# A minibinder interface on ribonuclease P protein component 1

The target is ribonuclease P protein component 1 from *Methanococcus aeolicus*, a subunit of the enzyme that trims the 5′ ends of precursor tRNAs. Its site combines strands, loops and a helical segment, with hydrophobic side chains lying among polar and acidic ones.

Target sequence: MITPYNILRHELIGLDVEITQSTNKSLVGLKGKIVYETRNTINIERFDNSKEVMIPKDIAVFKFKLNEEYIEVIGELLMGRPEDRLKRKIKNIYPY

Starting minibinder, 72 residues: MDYLAFLLYRIGKPNGKVSDEMILAVAAGAREYSKKAINMAIQLLERQKENYSKKQKKYANLFIKELKKIIQ

Predicted complex (target, then binder):
Amino acid sequence: MITPYNILRHELIGLDVEITQSTNKSLVGLKGKIVYETRNTINIERFDNSKEVMIPKDIAVFKFKLNEEYIEVIGELLMGRPEDRLKRKIKNIYPY
Amino acid sequence: MDYLAFLLYRIGKPNGKVSDEMILAVAAGAREYSKKAINMAIQLLERQKENYSKKQKKYANLFIKELKKIIQ
Repeated sequence: MITPYNILRHELIGLDVEITQSTNKSLVGLKGKIVYETRNTINIERFDNSKEVMIPKDIAVFKFKLNEEYIEVIGELLMGRPEDRLKRKIKNIYPY
Repeated sequence: MDYLAFLLYRIGKPNGKVSDEMILAVAAGAREYSKKAINMAIQLLERQKENYSKKQKKYANLFIKELKKIIQ
């Protein structure tokens, strides 16, 4: 199950997503399902027309629907293939 | 887990455990990211804080201030 705490390490294919910020303003508001992922890009199949769009990860902020909540993630933090992101060390962000 | 992503998430929770010390520490570590990513974080905080409580806004504003120092 994908949670706000593990999404950076999770496979993205199959997730519903909205672009909420982008250096390309025409992309803001794009909604769809992620159908493909590379190291530096994701492909979103748009809900409104079923067309697939390839989006560089580092130009956008992505809003994911996770069960009963939404989380926005800066795309640069999603760079890398799923298997490489799974290998990232988890550090306690806070000593508490 | 990425400290920047985690702090952004916690600030957005009404009962998130956040402190000034935590914000300062995470901001110092954020120097590892591109200026583009830091700008996106600032813009995200500016958007989200419109719906925050007074306490959440205080933390968001402090984080924004510290992140802006990085991109100067």

All structures here are predicted, and every change in binding is calculated from them rather than measured. Each step mutates the reference, the best design so far, and is compared with it. At the outset, binder helices 1 and 2 meet the target's terminal loops, while helix 3 lies across the strands carrying target Gln21, Val61 and Ile74.

## The terminal loops and the strand surface

The first step is Tyr3Ile/Met22Ile. Binder Tyr3, in helix 1, rests against target Lys91 and Ile93, and Met22, in helix 2, against target Tyr94 and Tyr96. Predicted affinity is probably lower, and the reference stands. Ile3 contacts target Ile93 and Tyr94, but Ile22 meets only Pro95, perhaps because a short, branched side chain cannot span the two rings.

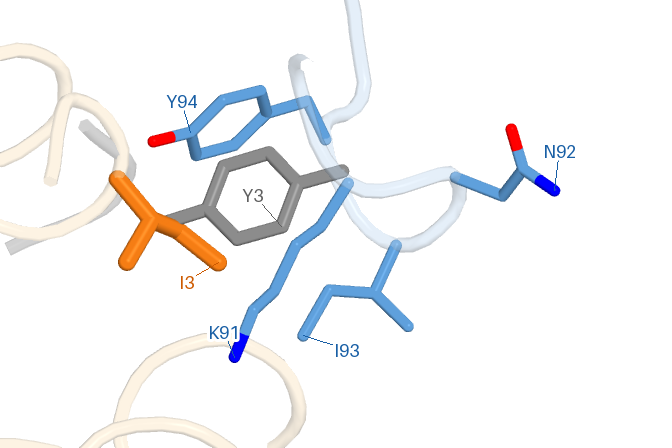
Tyr3Ile beside target Lys91 to Tyr94, with the old side chain gray, the new one orange and target residues blue. These views use one predicted model apiece and draw its polar contacts as dashes; the text follows the consensus of the predictions, so the two can differ.

Phe6Lys/Met40Ile replaces a helix 1 ring touching target Tyr5, Ile93 and Tyr94, and a helix 3 methionine covering target Ile59, Ala60, Val61 and Ile74. The calculation strongly disfavors the pair. No reliable pose emerges, so contacts offer no explanation, although a charge among hydrophobic groups and β-branching in a helix are both plausible costs.

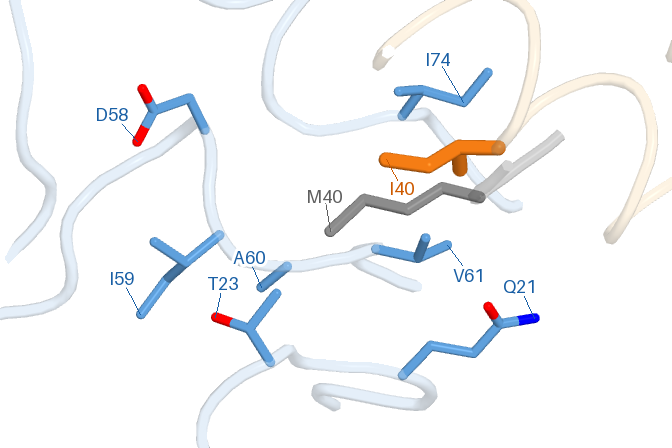
Met40Ile with target Gln21, Ile59, Ala60, Val61 and Ile74.

Ala37Val/Gln48Arg alters helix 3, where Ala37 touches target Glu76 and Gln48 hydrogen-bonds to target Glu72. Predicted affinity is essentially unchanged, and neither mutation is kept. Val37 adds contact with target Ile74 and Arg48 forms a salt bridge to Glu72. However, the binder shifts and loses contacts elsewhere, which may offset these gains.

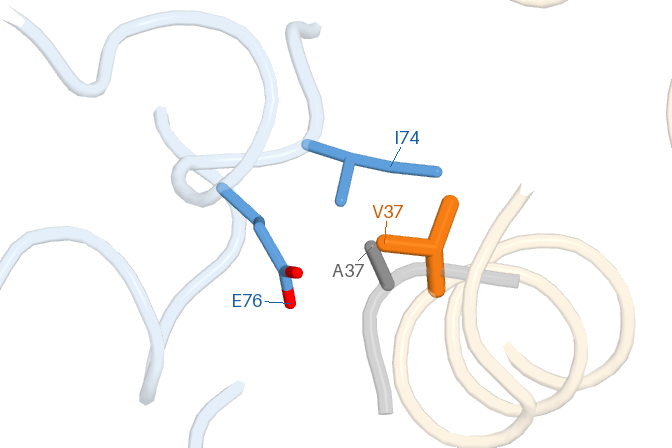
Ala37Val beside target Ile74 and Glu76.

Tyr3Glu/Phe6Leu removes the helix 1 rings that together touch target Tyr5, Lys91, Ile93 and Tyr94. The modelled interface improves, and this design becomes the reference. Glu3 lies against target Ile93 and Tyr94, and Leu6 against target Tyr5 and Tyr94. Leucine preserves hydrophobic character, but the contacts do not clearly explain the gain.

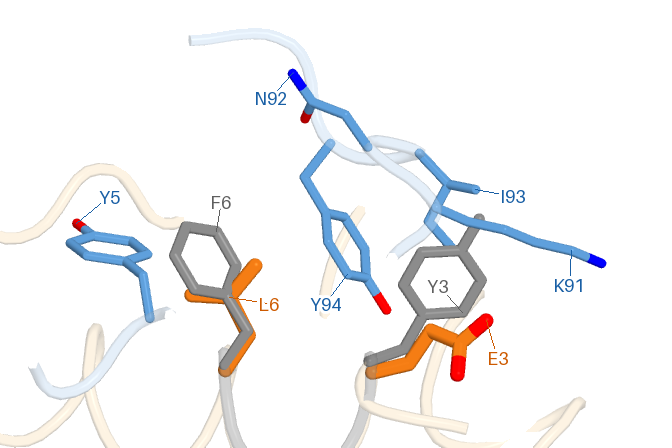
Tyr3Glu/Phe6Leu with target Tyr5 and Lys91 to Tyr94.

In Leu7Ala/Met40Phe, a helix 1 leucine with no consistent partner is shortened, and the methionine over target Ile59 to Val61 becomes aromatic. The calculation shows no real preference, so the reference stays. Phe40 adds packing with target Gln21 and Ser22, while binder Glu3 and Leu6 lose target Tyr94. A gain on helix 3 may be cancelling a loss on helix 1.

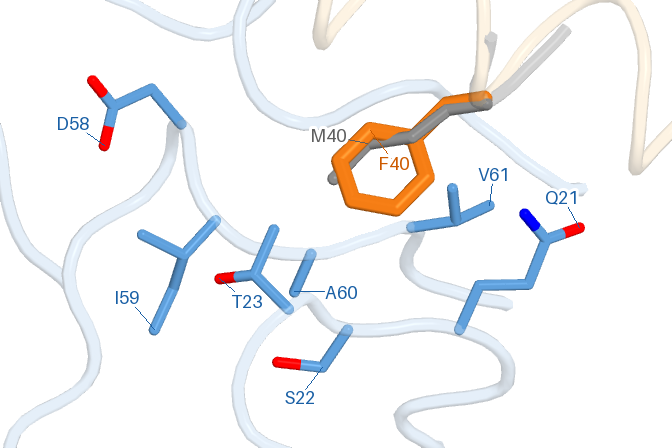
Met40Phe with target Gln21 to Thr23 and Asp58 to Val61.

## The acidic residues and their neighbors

Met22Trp/Gln48Glu changes binder residues that contact target Tyr94 and Glu72, respectively. Predicted affinity is lower, and the pair is dropped. Trp22 settles on target Pro95, and Glu48 sits close to the similarly charged Glu72. Both charge repulsion and lost packing on Tyr94 could contribute.

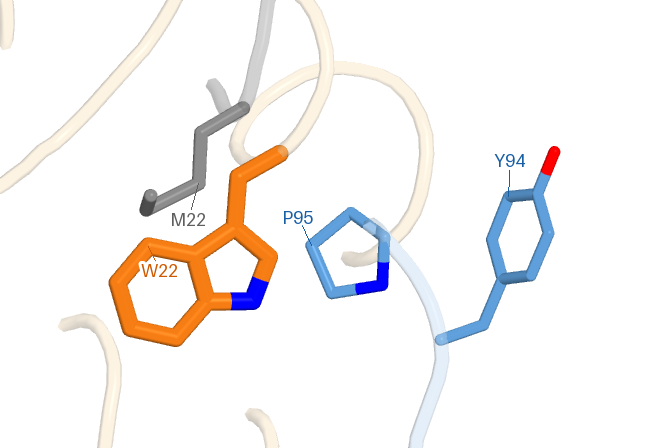
Met22Trp beside target Tyr94 and Pro95.

The next step is Tyr9Val/Leu44Thr. Tyr9 of helix 1 covers target Pro4 and Ile71, and Leu44 of helix 3 makes a backbone hydrogen bond with target Gln21. The modelled interface deteriorates. Val9 keeps both partners, and Thr44 bonds to Gln21 and touches target Glu72, but binder Met40 and Arg47 lose their bonds to Gln21. That disturbed network, or valine's smaller surface, may be responsible.

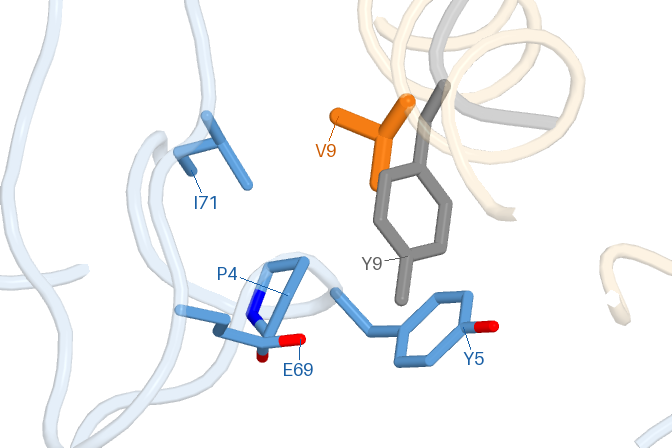
Tyr9Val with target Pro4, Tyr5, Glu69 and Ile71.

Ser34Tyr/Gln48Arg replaces a loop serine that holds target Glu76 through backbone and side-chain hydrogen bonds, along with the glutamine facing target Glu72. Predicted affinity is far lower, and the binder cannot be placed with confidence. Because Arg48 is tolerated alongside Val37, the bulky ring at position 34 is the likelier cause.

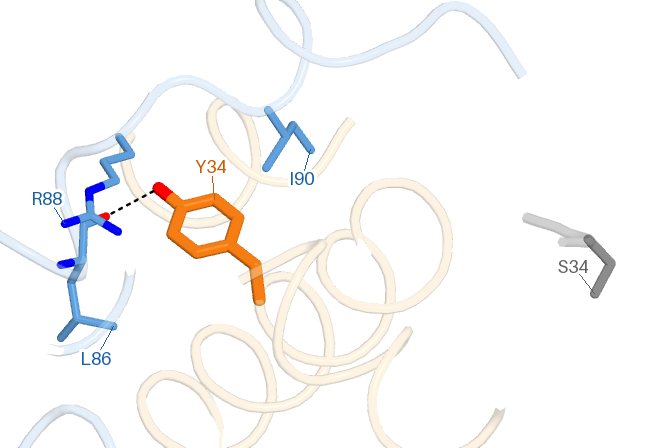
Ser34Tyr near target Leu86, Arg88 and Ile90, with the old binder superimposed on the new pose.

## The hydrophobic contacts of the helices

Val26Ser/Ala41Tyr concerns two glancing contacts, from helix 2 to target Tyr94 and from helix 3 to target Ile74. This combination is disfavored by the calculation and discarded. Ser26 hydrogen-bonds to Tyr94 and Tyr41 leans on Ile74, so the cost is not obvious at either position. It may lie in the loss of binder Glu3's contact with Tyr94 and Met40's with target Ala60.

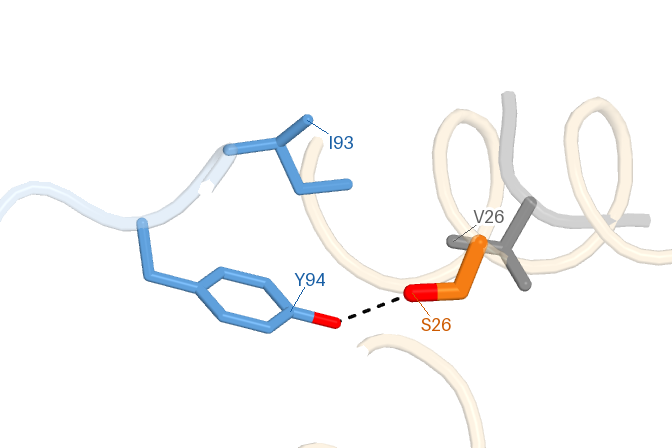
Val26Ser beside target Ile93 and Tyr94.

Leu6Lys/Met40Ile exchanges the leucine against target Tyr5 and Tyr94 and the methionine on the strand surface. The modelled interface deteriorates sharply, with no dependable pose. This echoes Phe6Lys/Met40Ile, but since Lys6 and Ile40 again appear together, their effects cannot be separated.

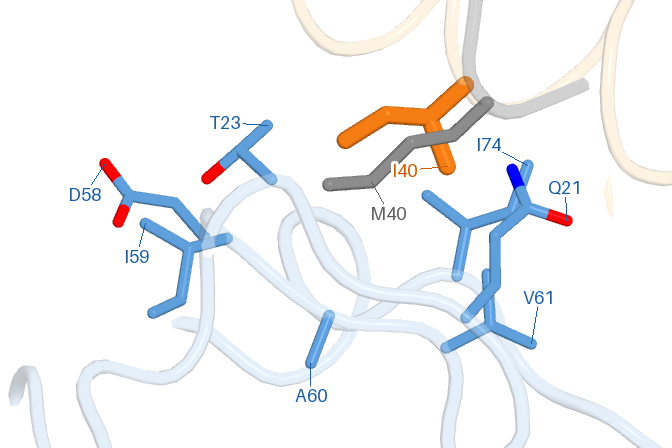
Met40Ile with target Gln21, Thr23, Asp58 to Val61 and Ile74.

Tyr9Asp/Lys17Ile alters the ring over target Pro4 and Ile71 and a loop lysine touching target Tyr96. Predicted affinity is much lower. Both new residues keep those partners, but binder Lys13 loses its salt bridge to target Glu69. Aspartate is probably ill suited to a nonpolar patch beside an acidic residue.

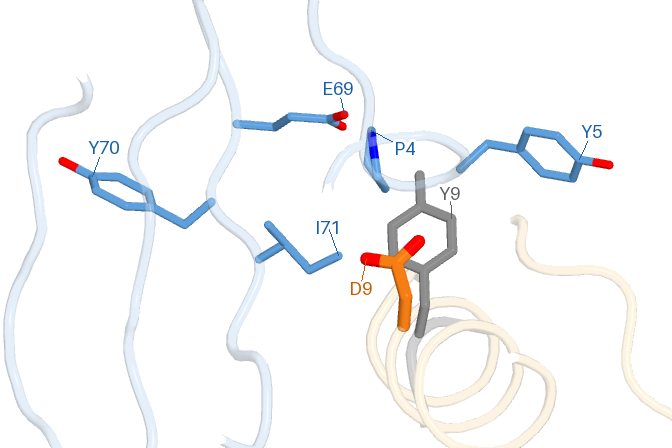
Tyr9Asp with target Pro4, Tyr5 and Glu69 to Ile71.

Met40Phe/Gln48Arg revisits the helix 3 residues facing target Ile59 to Val61 and Glu72. The calculation favors the pair, and both mutations enter the reference. Phe40 retains methionine's contacts, including the backbone hydrogen bond to target Gln21, and spreads onto Gln21 and Ser22. Arg48 lies along Glu72 and forms a salt bridge with it. Broader packing and complementary charge plausibly help here because little is lost elsewhere, unlike in their earlier pairings.

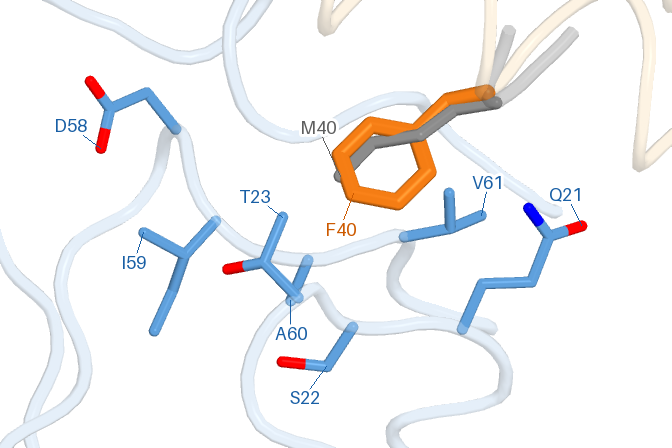
Met40Phe among target Gln21, Ser22, Ile59, Ala60 and Val61.

## Around target Leu77 and the chain termini

Tyr33Trp/Ser34Arg modifies the binder loop in which Tyr33 contacts target Leu77 and Ser34 bonds to target Glu76. It is heavily disfavored by the calculation, and the pose is uncertain. Although arginine could in principle pair with Glu76, this result and that for Tyr34 suggest that the loop needs a small hydrogen-bonding residue.

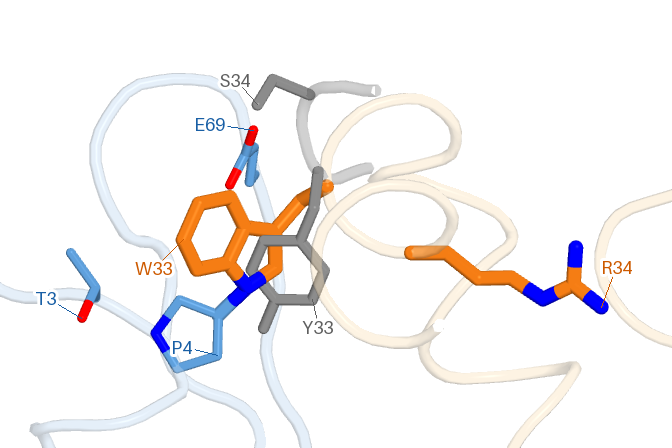
Tyr33Trp/Ser34Arg near target Thr3, Pro4 and Glu69, with the old binder overlaid on the new pose.

Leu7Ala/Met22Trp changes two partners of target Tyr94: in the current reference, Leu7 makes a backbone hydrogen bond to it and Met22 rests against it. Predicted affinity is lower, leaving the reference in place. Ala7 has no persistent contact, and Trp22 only grazes target Ile93 and Tyr94. Binder Glu3 and Arg10 also lose interactions with Tyr94, suggesting a poorer fit around this loop.

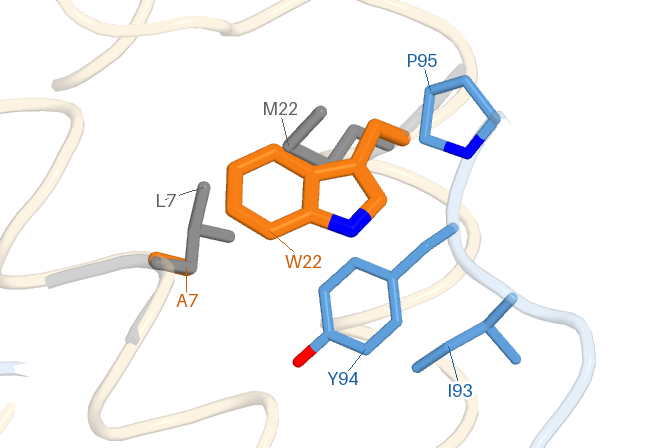
Leu7Ala/Met22Trp with target Ile93, Tyr94 and Pro95.

Ala5Tyr/Leu6Met acts on helix 1, where Ala5 only brushes target Leu8 and Leu77, and Leu6 contacts target Tyr5 and Tyr94. The modelled interface improves greatly, and both mutations are kept. The binder's new Tyr5 packs against target Pro4, Ile7, Leu8 and Val73 and hydrogen-bonds to the Pro4 backbone, while Met6 touches only the target's Tyr5. The ring appears to fill an underused hydrophobic recess, although its contribution is not isolated from that of Met6.

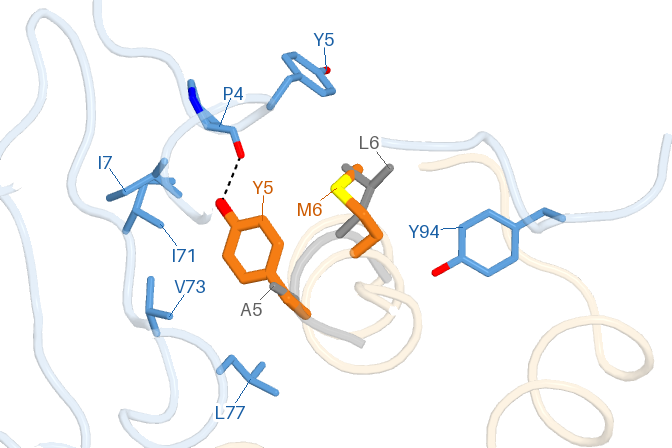
Ala5Tyr/Leu6Met with target Pro4, Tyr5, Ile7, Val73 and Tyr94.

## The interface as a whole

The best design carries Tyr3Glu/Ala5Tyr/Phe6Met/Met40Phe/Gln48Arg. Its interface is confidently modelled, and its predicted affinity is far higher than that of the starting design.

Final sequence: MDELYMLLYRIGKPNGKVSDEMILAVAAGAREYSKKAINFAIQLLERRKENYSKKQKKYANLFIKELKKIIQ

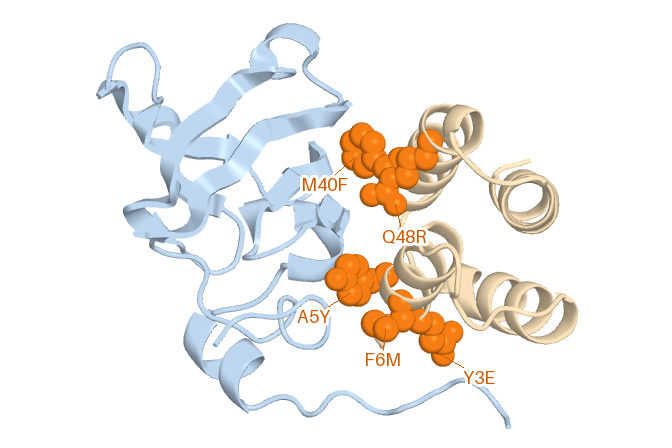
The final complex, with the target pale blue, the binder pale orange and side chains that differ from the start as orange spheres.

On helix 1, the predictions favor tyrosines at positions 5 and 9 to cover the nonpolar surface around target Pro4, with a hydrophobic residue at 6. On helix 3, they favor phenylalanine at 40 over target Ile59 to Val61 together with arginine at 48 against target Glu72, while the hydrogen bonds to target Gln21 stay intact. Supporting contacts come from a flexible methionine at 22 on target Tyr94, a small serine at 34 on target Glu76, and lysines at 13 and 36 paired with target Glu69 and Asp58.

The predictions disfavor designs with acidic residues at binder positions 9 or 48, bulky residues at 34, tryptophan at 22, or Lys6 combined with Ile40. Since every step changes two residues, these preferences for individual positions remain inferences.